Interviewer: The target is a bacterial phosphatase of the HAD family, a large group of enzymes that mostly remove phosphate groups; the chain here may be one domain of a longer protein.
Target sequence: MSKSISTIIFDVGGVLIQLDGVYALSQLLDGVQTSDEIQRLWVSSPSVVAHETGKISAEEFSIGVVRDLKLKIPPKKFIADFVNWASRPFPGVLDLLDALPQELTIAALSNTSAAHWERIRSIGLAEKFDQVYLSHEIGHLKPNVEPFEIALLGLGTPAEEVIFLDDNADNIKTALSMGFKAHRVEGATNAREVLSEYGFV
The starting binder is a nanobody of 113 residues, numbered sequentially along the chain rather than by an antibody scheme.
Starting binder: DVQLVESGGGLVQPGGSLRLSCAASESLSSDKYIAWYRQGPGEQRELVAVIKNPENTNYADSVKGRFTISRDNAKNMVYLLMSNLRPEDTAVYYCNRNIAFPWGQGTQVTVSS

The two are predicted to dock like this:
Amino acid sequence: MSKSISTIIFDVGGVLIQLDGVYALSQLLDGVQTSDEIQRLWVSSPSVVAHETGKISAEEFSIGVVRDLKLKIPPKKFIADFVNWASRPFPGVLDLLDALPQELTIAALSNTSAAHWERIRSIGLAEKFDQVYLSHEIGHLKPNVEPFEIALLGLGTPAEEVIFLDDNADNIKTALSMGFKAHRVEGATNAREVLSEYGFV
Amino acid sequence: DVQLVESGGGLVQPGGSLRLSCAASESLSSDKYIAWYRQGPGEQRELVAVIKNPENTNYADSVKGRFTISRDNAKNMVYLLMSNLRPEDTAVYYCNRNIAFPWGQGTQVTVSS
């Protein structure tokens, strides 16, 4: 059918927003862990999965994750710190989003929580998107197919007309299998390079 | 800023019809997405129907052919016409421009024999 692009879907964390979570967790865990090991521990927690899919409160989450990961801090301290893990946009992100052609639909597809999304909204990033699809609102996480299916339904577009940018290899693999024009990127500079090859910036 | 208020819910028998209304506190751009969602007891909220403009609407498979989303720009209204209602359509229905915006109170639809 058509090969023209109608839509760009951005991951938020690791593409548009710098994340401090790996560093913060490294300070709380016993022993030496690599970044990959810390990320795997995070997603292994049933409390993390439940929170990011909107099934438990922030209070329940803080108790659960401290237990699941055997963290050596009180849950109240953990949740107070957690809110600040979504730190700031990568340099040039707002300029990049503003430079995109007006006829494109710009959307976000993010594994996140209500607390982190409020931080993102407060810095003006959320206003750059025509549509957002958030795991804690839709009840499903990437790299499962459901978040992608929900986004395509809400956008009213076939996958082949969508560029998908994400820093997670598993998310890219799922998106490619569904027909998206998916590219692994980190930060605004890398995203700009990819979008420039399409002629959009 | 923009407030969306849902109305039109009620108790209805299977096979019946209802029209839900979504009233906006400000003028809506014809280029903005507006969608209806629903949440059944103990379930996550799910997308039901979306409208960008009269030529661009989309529906969840579970309601396709039974529900129609429309908008009236002169009244700042979006509607969901629900026909041939089934017990599984029982839910609180919400409209929203974008899920980044706060949810309203919703309107309850109950389909029971």
Where on the target does it sit?

Designer: On a surface built from several elements. The strand residues Gln131, Val132, Tyr133 and Leu134 run through the middle, Thr105 comes from another strand, and a helix contributes Leu153, Gly154 and Leu155. Glu137 adds a negative charge, and Trp117 and Arg121 lie on another helix. So the site mixes oily side chains with exposed backbone that can form hydrogen bonds.

Interviewer: How does the starting binder meet it, and what kind of evidence is this?

Designer: The structures are computed, not measured, and every effect on binding comes from a structure prediction model's scoring of the interface. In the starting model, the binder's CDR1 residue Tyr33 packs against Thr105, Gln131 and Leu155. In CDR2, Val50 sits on Gly154 and Asn58 hydrogen-bonds to the backbone of Leu153. In CDR3, Asn98 bonds to the target's backbone and Ile99 lies on Val132 and Glu137. From the framework, Arg45 forms a salt bridge with Glu137. This design is the first reference; a mutant replaces it only if it scores better.

Interviewer: Start in CDR3, with isoleucine 99 to leucine. What does that residue do?

Designer: Ile99 packs on the target's Val132 and Glu137. The mutant is far superior by the score and becomes the reference. Leu99 keeps Val132 but trades Glu137 for Tyr133. A plausible reason is that an oily side chain is better matched to the tyrosine ring than to a charged glutamate. Elsewhere, the binder's Lys52 gains a hydrogen bond to the backbone of Leu155, while Tyr33 loses its own bond there.

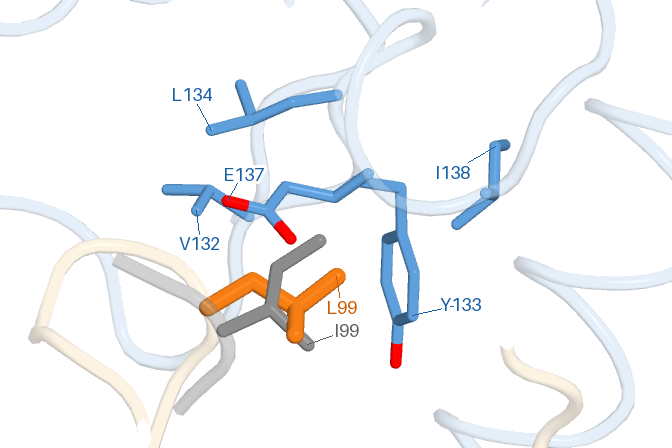
Close-up of isoleucine 99 to leucine, with the old side chain in gray, the new one in orange and the target's Val132, Tyr133, Leu134, Glu137 and Ile138 in blue. Dashes in these pictures mark polar contacts in a single prediction; the text follows the consensus of the predictions, so the two can differ.

Interviewer: Now CDR2: asparagine 58 to arginine?

Designer: Asn58 packs on the target's Leu153 and hydrogen-bonds to its backbone through the side chain. The mutation is strongly disfavored by the calculation, so the reference stays. The model finds no placement it trusts, which leaves no new contacts to read. Arginine is much longer and carries a charge, and probably cannot take over asparagine's compact role.

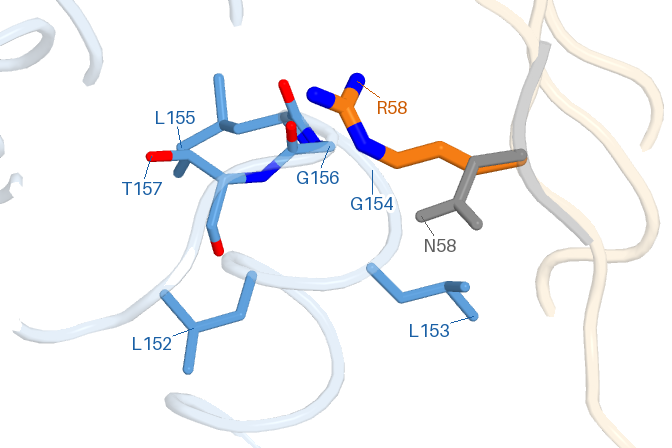
Close-up of asparagine 58 to arginine, laid onto the earlier design's pose, with the target's Leu152, Leu153, Gly154, Leu155, Gly156 and Thr157.

Interviewer: And asparagine 98 to tyrosine, back in CDR3?

Designer: Asn98 is busy: its side chain hydrogen-bonds to the backbone of Phe129, Asp130 and Val132, and it packs on Gln131. The predicted effect of the mutation is negative, and large. The reference is kept. No reliable complex emerges, so the loss of those bonds cannot be traced one by one, but a bulky ring is likely a poor substitute for a small amide.

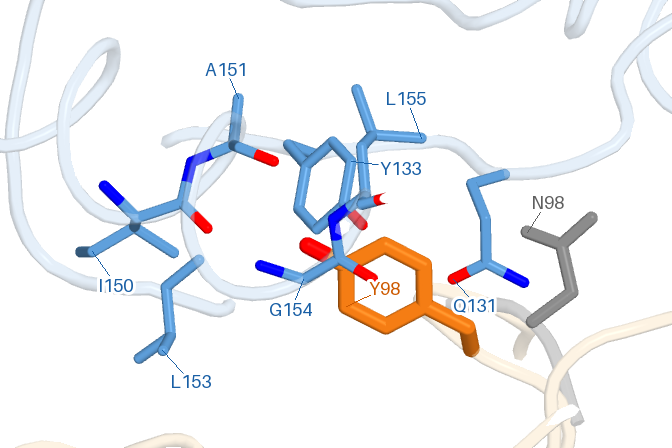
Close-up of asparagine 98 to tyrosine, laid onto the earlier design's pose, with the target's Gln131, Tyr133, Ile150, Ala151, Leu153, Gly154 and Leu155.

Interviewer: Back at position 58, what about a smaller residue, asparagine 58 to threonine?

Designer: The residue being replaced still has its two roles, packing on Leu153 and bonding to that residue's backbone. By the score, the mutant is plainly inferior, and the reference does not change. Thr58 still packs on Leu153, but the hydrogen bond is gone. That missing bond is the likely cost.

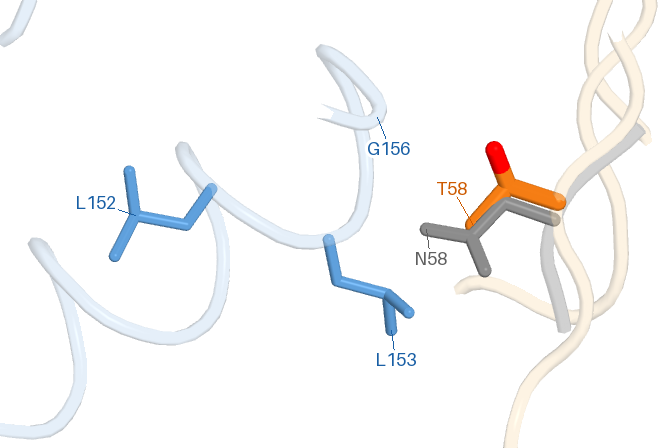
Close-up of asparagine 58 to threonine, with the target's Leu152, Leu153 and Gly156.

Interviewer: Next is CDR1, tyrosine 33 to threonine. What is at stake?

Designer: In the reference, Tyr33 packs on Thr105, Gln131 and Leu155 and hydrogen-bonds to Thr105. The calculation disfavors the mutation by a plain margin, so Tyr33 remains. Thr33 reaches only Gln131, which it packs on and hydrogen-bonds to. Bonds made by the binder's Lys52, Arg97 and Asn98 also drop out, though Asn98 gains one between its backbone and that of Val132. The small side chain probably leaves space that the ring had filled.

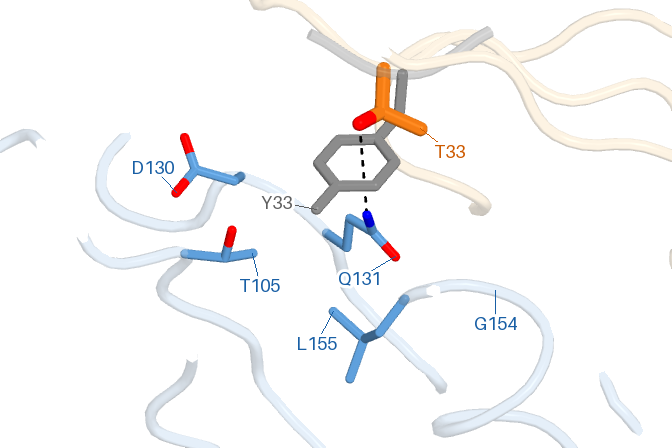
Close-up of tyrosine 33 to threonine, with the target's Thr105, Asp130, Gln131, Gly154 and Leu155.

Interviewer: And tyrosine 33 to serine?

Designer: The same ring contacts with Thr105, Gln131 and Leu155 are on the line, along with the bond to Thr105. This mutant is far inferior by the score and is not carried forward. The model offers no dependable pose. Serine is smaller still and polar, so the same inference holds: too little side chain to cover this patch.

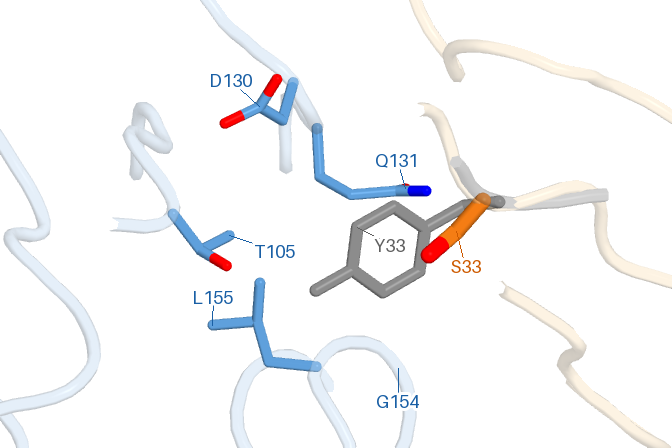
Close-up of tyrosine 33 to serine, with the target's Thr105, Asp130, Gln131, Gly154 and Leu155.

Interviewer: What if the ring stays and only the hydroxyl goes, tyrosine 33 to phenylalanine?

Designer: That removes the group behind the hydrogen bond to Thr105 and leaves the rest. The predicted effect is positive, and the mutant becomes the new reference. Phe33 packs on Thr105, Gln131 and Leu155 just as tyrosine did. The bond to Thr105 is lost, as is the one from Lys52 to the backbone of Leu155. Perhaps the oily ring suits this spot better without a polar group.

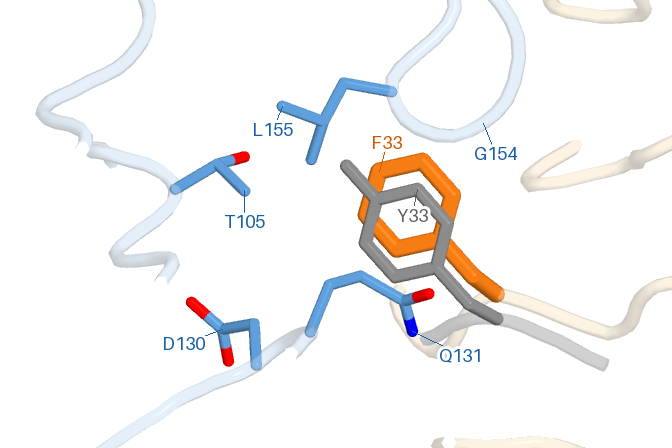
Close-up of tyrosine 33 to phenylalanine, with the target's Thr105, Asp130, Gln131, Gly154 and Leu155.

Interviewer: With Phe33 in place, consider asparagine 98 to aspartate. The two are nearly the same size.

Designer: They are, but aspartate replaces the amide with a negative charge. Asn98 still holds the backbone of Phe129, Asp130 and Val132 and packs on Gln131. The calculation disfavors the mutant heavily, and the reference stands. The predicted complex is not dependable enough to show what replaces those contacts. Size can hardly be the problem, so the lost amide or the added charge is the likelier cause.

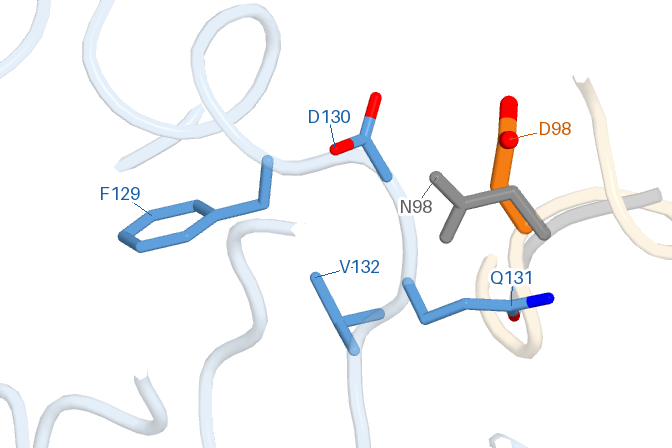
Close-up of asparagine 98 to aspartate, with the target's Phe129, Asp130, Gln131 and Val132.

Interviewer: Then asparagine 58 to phenylalanine?

Designer: In this reference, Asn58 packs on both Leu153 and Gly156 and keeps its bond to the backbone of Leu153. The predicted effect is strongly negative, so asparagine stays. Again the model cannot place the mutant with confidence. Phenylalanine is large and cannot make a side-chain hydrogen bond of asparagine's kind, and either trait could be to blame.

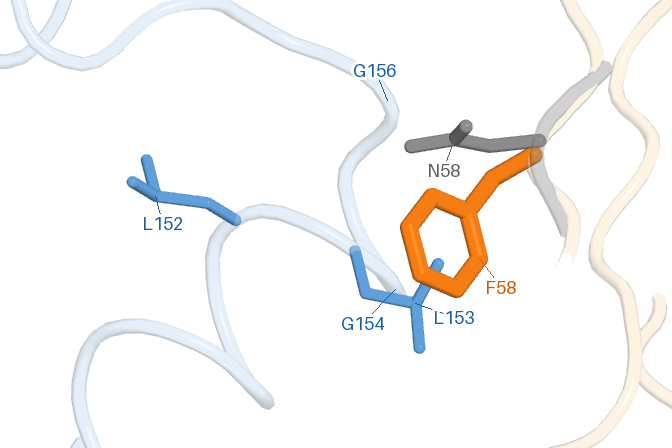
Close-up of asparagine 58 to phenylalanine, laid onto the earlier design's pose, with the target's Leu152, Leu153, Gly154 and Gly156.

Interviewer: Does a ring with a hydroxyl do any differently, as in asparagine 58 to tyrosine?

Designer: It puts the same contacts at risk: Leu153, its backbone and Gly156. By the score, this one is far inferior too, and the reference is unchanged. There is no trustworthy pose to interpret. Since tyrosine can hydrogen-bond, bulk looks like the simpler explanation here.

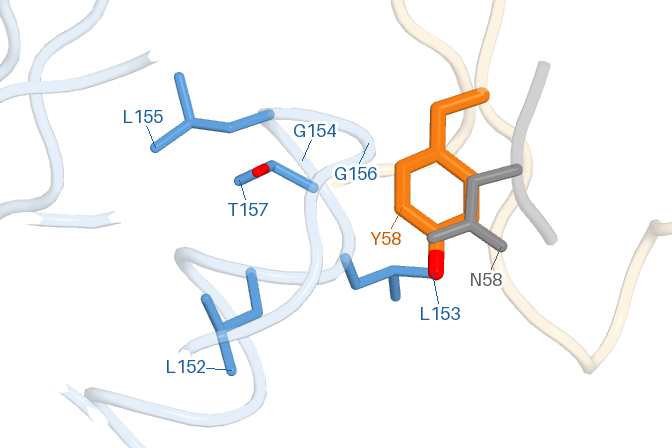
Close-up of asparagine 58 to tyrosine, with the target's Leu152, Leu153, Gly154, Leu155, Gly156 and Thr157.

Interviewer: Asparagine 98 to tyrosine comes up again, this time with Phe33 beside it. Does the new background matter?

Designer: Asn98 has the same partners as before, the backbone of Phe129, Asp130 and Val132 plus the side chain of Gln131. The mutation remains strongly disfavored by the calculation, and Asn98 is retained. Once more there is no reliable pose. Changing residue 33 does not make room for the ring, which fits the idea that this spot wants a small amide.

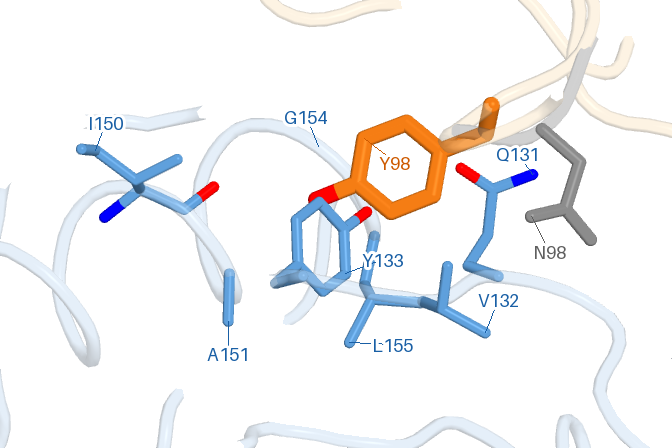
Close-up of asparagine 98 to tyrosine on the Phe33 background, laid onto the earlier design's pose, with the target's Gln131, Val132, Tyr133, Ile150, Ala151, Gly154 and Leu155.

Interviewer: Could a longer polar residue work in CDR1, phenylalanine 33 to glutamine?

Designer: Phe33 covers Thr105, Gln131 and Leu155. Replacing it is predicted to have a large negative effect, so the ring stays. Gln33 still packs on Gln131 and gains a hydrogen bond to the backbone of Gly154, but it loses Thr105 and Leu155. Asn58 also stops packing on Gly156. One new bond apparently does not make up for the oily surface that is lost.

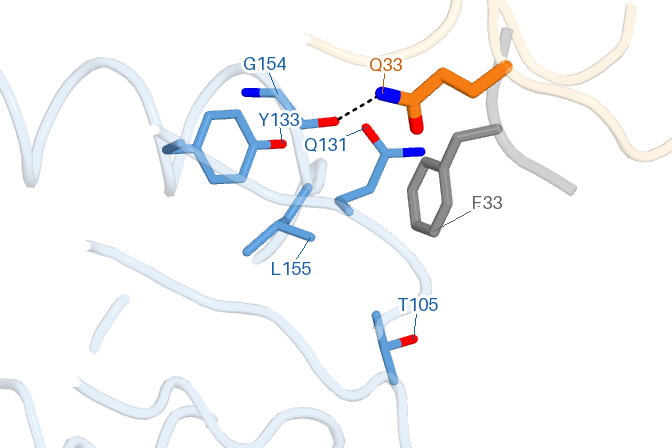
Close-up of phenylalanine 33 to glutamine, with the target's Thr105, Gln131, Tyr133, Gly154 and Leu155.

Interviewer: Val50 has not come up since the start. What about valine 50 to alanine?

Designer: Val50, in CDR2, packs on Gly154 of the target's helix. The mutant is inferior by a wide margin and is dropped. The model does not settle on a believable complex. Alanine is smaller, so it probably fills the space against the glycine less well.

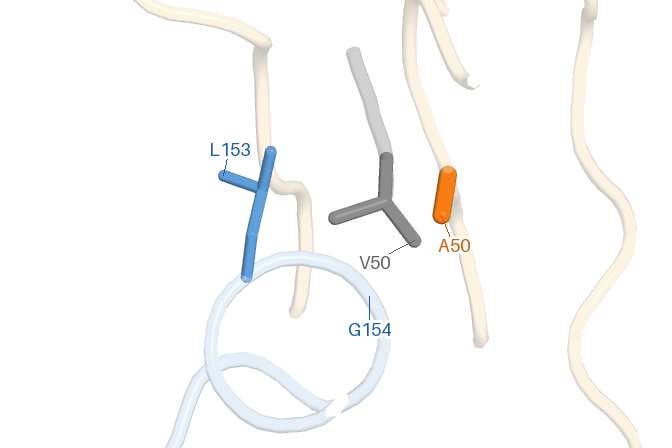
Close-up of valine 50 to alanine, with the target's Leu153 and Gly154.

Interviewer: Return to the leucine in CDR3: leucine 99 to aspartate?

Designer: Leu99 packs on Val132 and Tyr133. The calculation disfavors the mutation strongly, and the leucine is kept. Asp99 makes only faint contact with Arg121 and Val132. Phe33 loses Thr105 and Leu155, and the backbone bond from Arg97 to Gln131 disappears. There are gains, with Gln44 packing on His140, Arg45 bonding to the backbone of Glu137, and Asn98 and Val132 pairing backbone to backbone, yet they do not rescue the score. A charged side chain is likely a poor match for an oily patch.

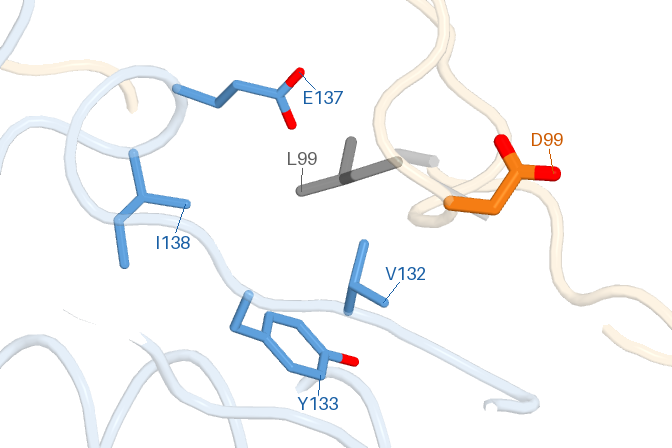
Close-up of leucine 99 to aspartate, with the target's Val132, Tyr133, Glu137 and Ile138.

Interviewer: And asparagine 58 to aspartate, which barely changes the size?

Designer: Asn58 is still packing on Leu153 and Gly156 and bonding to the backbone of Leu153. The predicted effect is negative and large; the reference holds. Asp58 packs on Leu153 but loses both Gly156 and the hydrogen bond. As with threonine, the packing on Leu153 survives without the bond, which suggests that the amide matters.

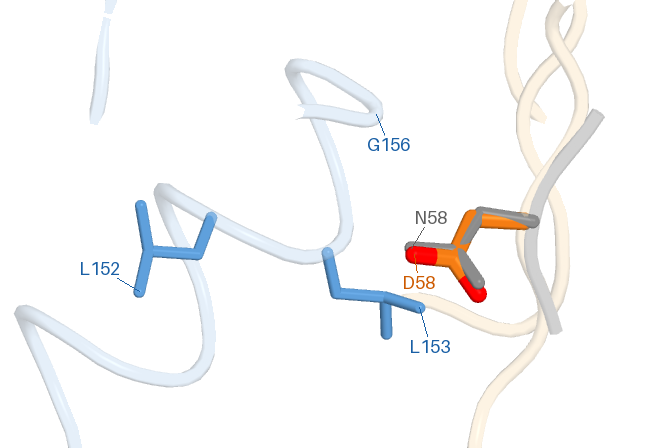
Close-up of asparagine 58 to aspartate, with the target's Leu152, Leu153 and Gly156.

Interviewer: Valine 50 to isoleucine adds just one carbon. What does that do?

Designer: Val50 has a single listed partner, Gly154. Small as the change is, the mutant is far inferior by the score, and valine stays. Ile50 packs on Gly154 as well, so the contacts do not explain the drop. Limited room for the extra carbon is a possibility, no more.

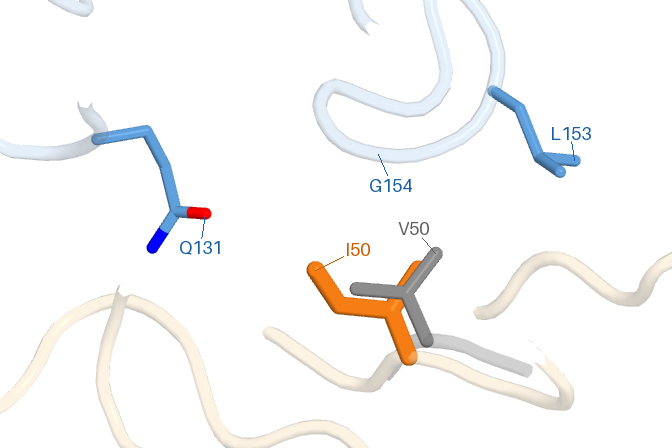
Close-up of valine 50 to isoleucine, with the target's Gln131, Leu153 and Gly154.

Interviewer: Now phenylalanine 101 to tyrosine, near the end of CDR3?

Designer: Phe101 is at the margin, with only a weak contact to the target's Arg121. The mutation is favored by the calculation, and the mutant becomes the reference. Tyr101 has no lasting contact with the target at all. Nearby, Ala100 begins to pack on Val132, while Asn58 loses Gly156. These shifts do not clearly account for the gain.

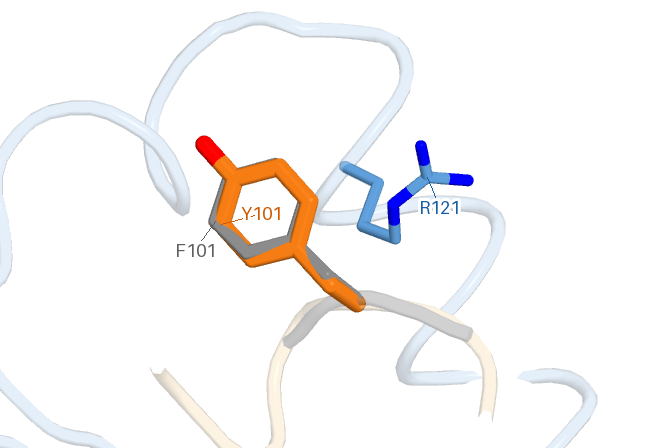
Close-up of phenylalanine 101 to tyrosine, with the target's Arg121.

Interviewer: And isoleucine 34 to methionine, in CDR1?

Designer: Ile34 has no steady contact with the target. Even so, the predicted effect is strongly negative, and the reference stays as it is. Met34 does not touch the target either. Leu99 gains packing on Leu134, but Asn98 loses its bond to the backbone of Val132, and Ala100 no longer packs on Val132. The effect is presumably indirect, through the shape of the binder itself.

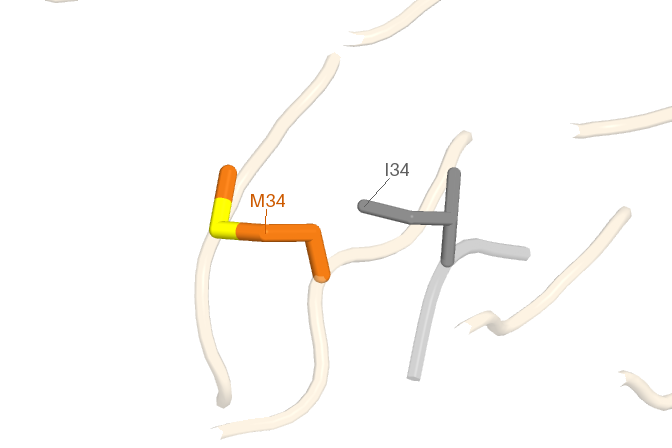
Close-up of isoleucine 34 to methionine, where no target residue is close enough to be drawn.

Interviewer: Which design is the overall best, then?

Designer: The reference that carries three mutations: tyrosine 33 to phenylalanine, isoleucine 99 to leucine and phenylalanine 101 to tyrosine. It is far superior to the starting design by the score, and its predicted interface is confident. Whether it binds in reality is unknown.
Final binder: DVQLVESGGGLVQPGGSLRLSCAASESLSSDKFIAWYRQGPGEQRELVAVIKNPENTNYADSVKGRFTISRDNAKNMVYLLMSNLRPEDTAVYYCNRNLAYPWGQGTQVTVSS

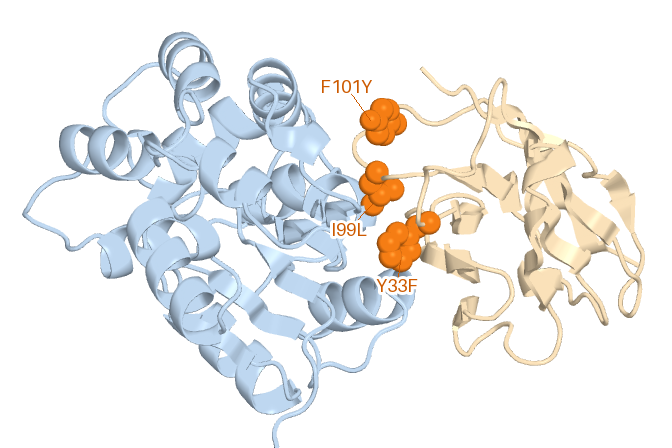
The whole final complex, with the target in pale blue, the binder in pale orange and the side chains that differ from the start as orange spheres.

Interviewer: What does this target want from a binder?

Designer: The predictions favor an oily aromatic ring at position 33, against Thr105, Gln131 and Leu155. Phenylalanine scores above tyrosine there, and threonine, serine and glutamine all fall short. At position 99 they favor leucine, over Val132 and Tyr133; isoleucine is weaker and aspartate much worse.

Positions 58 and 98 each favor asparagine, whose side chain bonds to the target's backbone. At 58, every replacement tried scores worse, whether large, small or charged, with threonine the least harmful. At 98, both tyrosine and aspartate are rejected. A near match in size is not enough at either position.

At position 50, valine is favored over both the smaller alanine and the larger isoleucine, although the contacts explain little of this. Tyrosine at 101 and isoleucine at 34 are also favored without direct contacts to explain why, so residues off the interface deserve care too.

Arg45, which pairs with Glu137, and Trp103, which hydrogen-bonds to it, look useful in the model, but no mutation tests them. In short, the predictions favor oily side chains in the center and compact amides facing exposed backbone. They advise against putting charge on the oily patch or bulk where asparagine sits.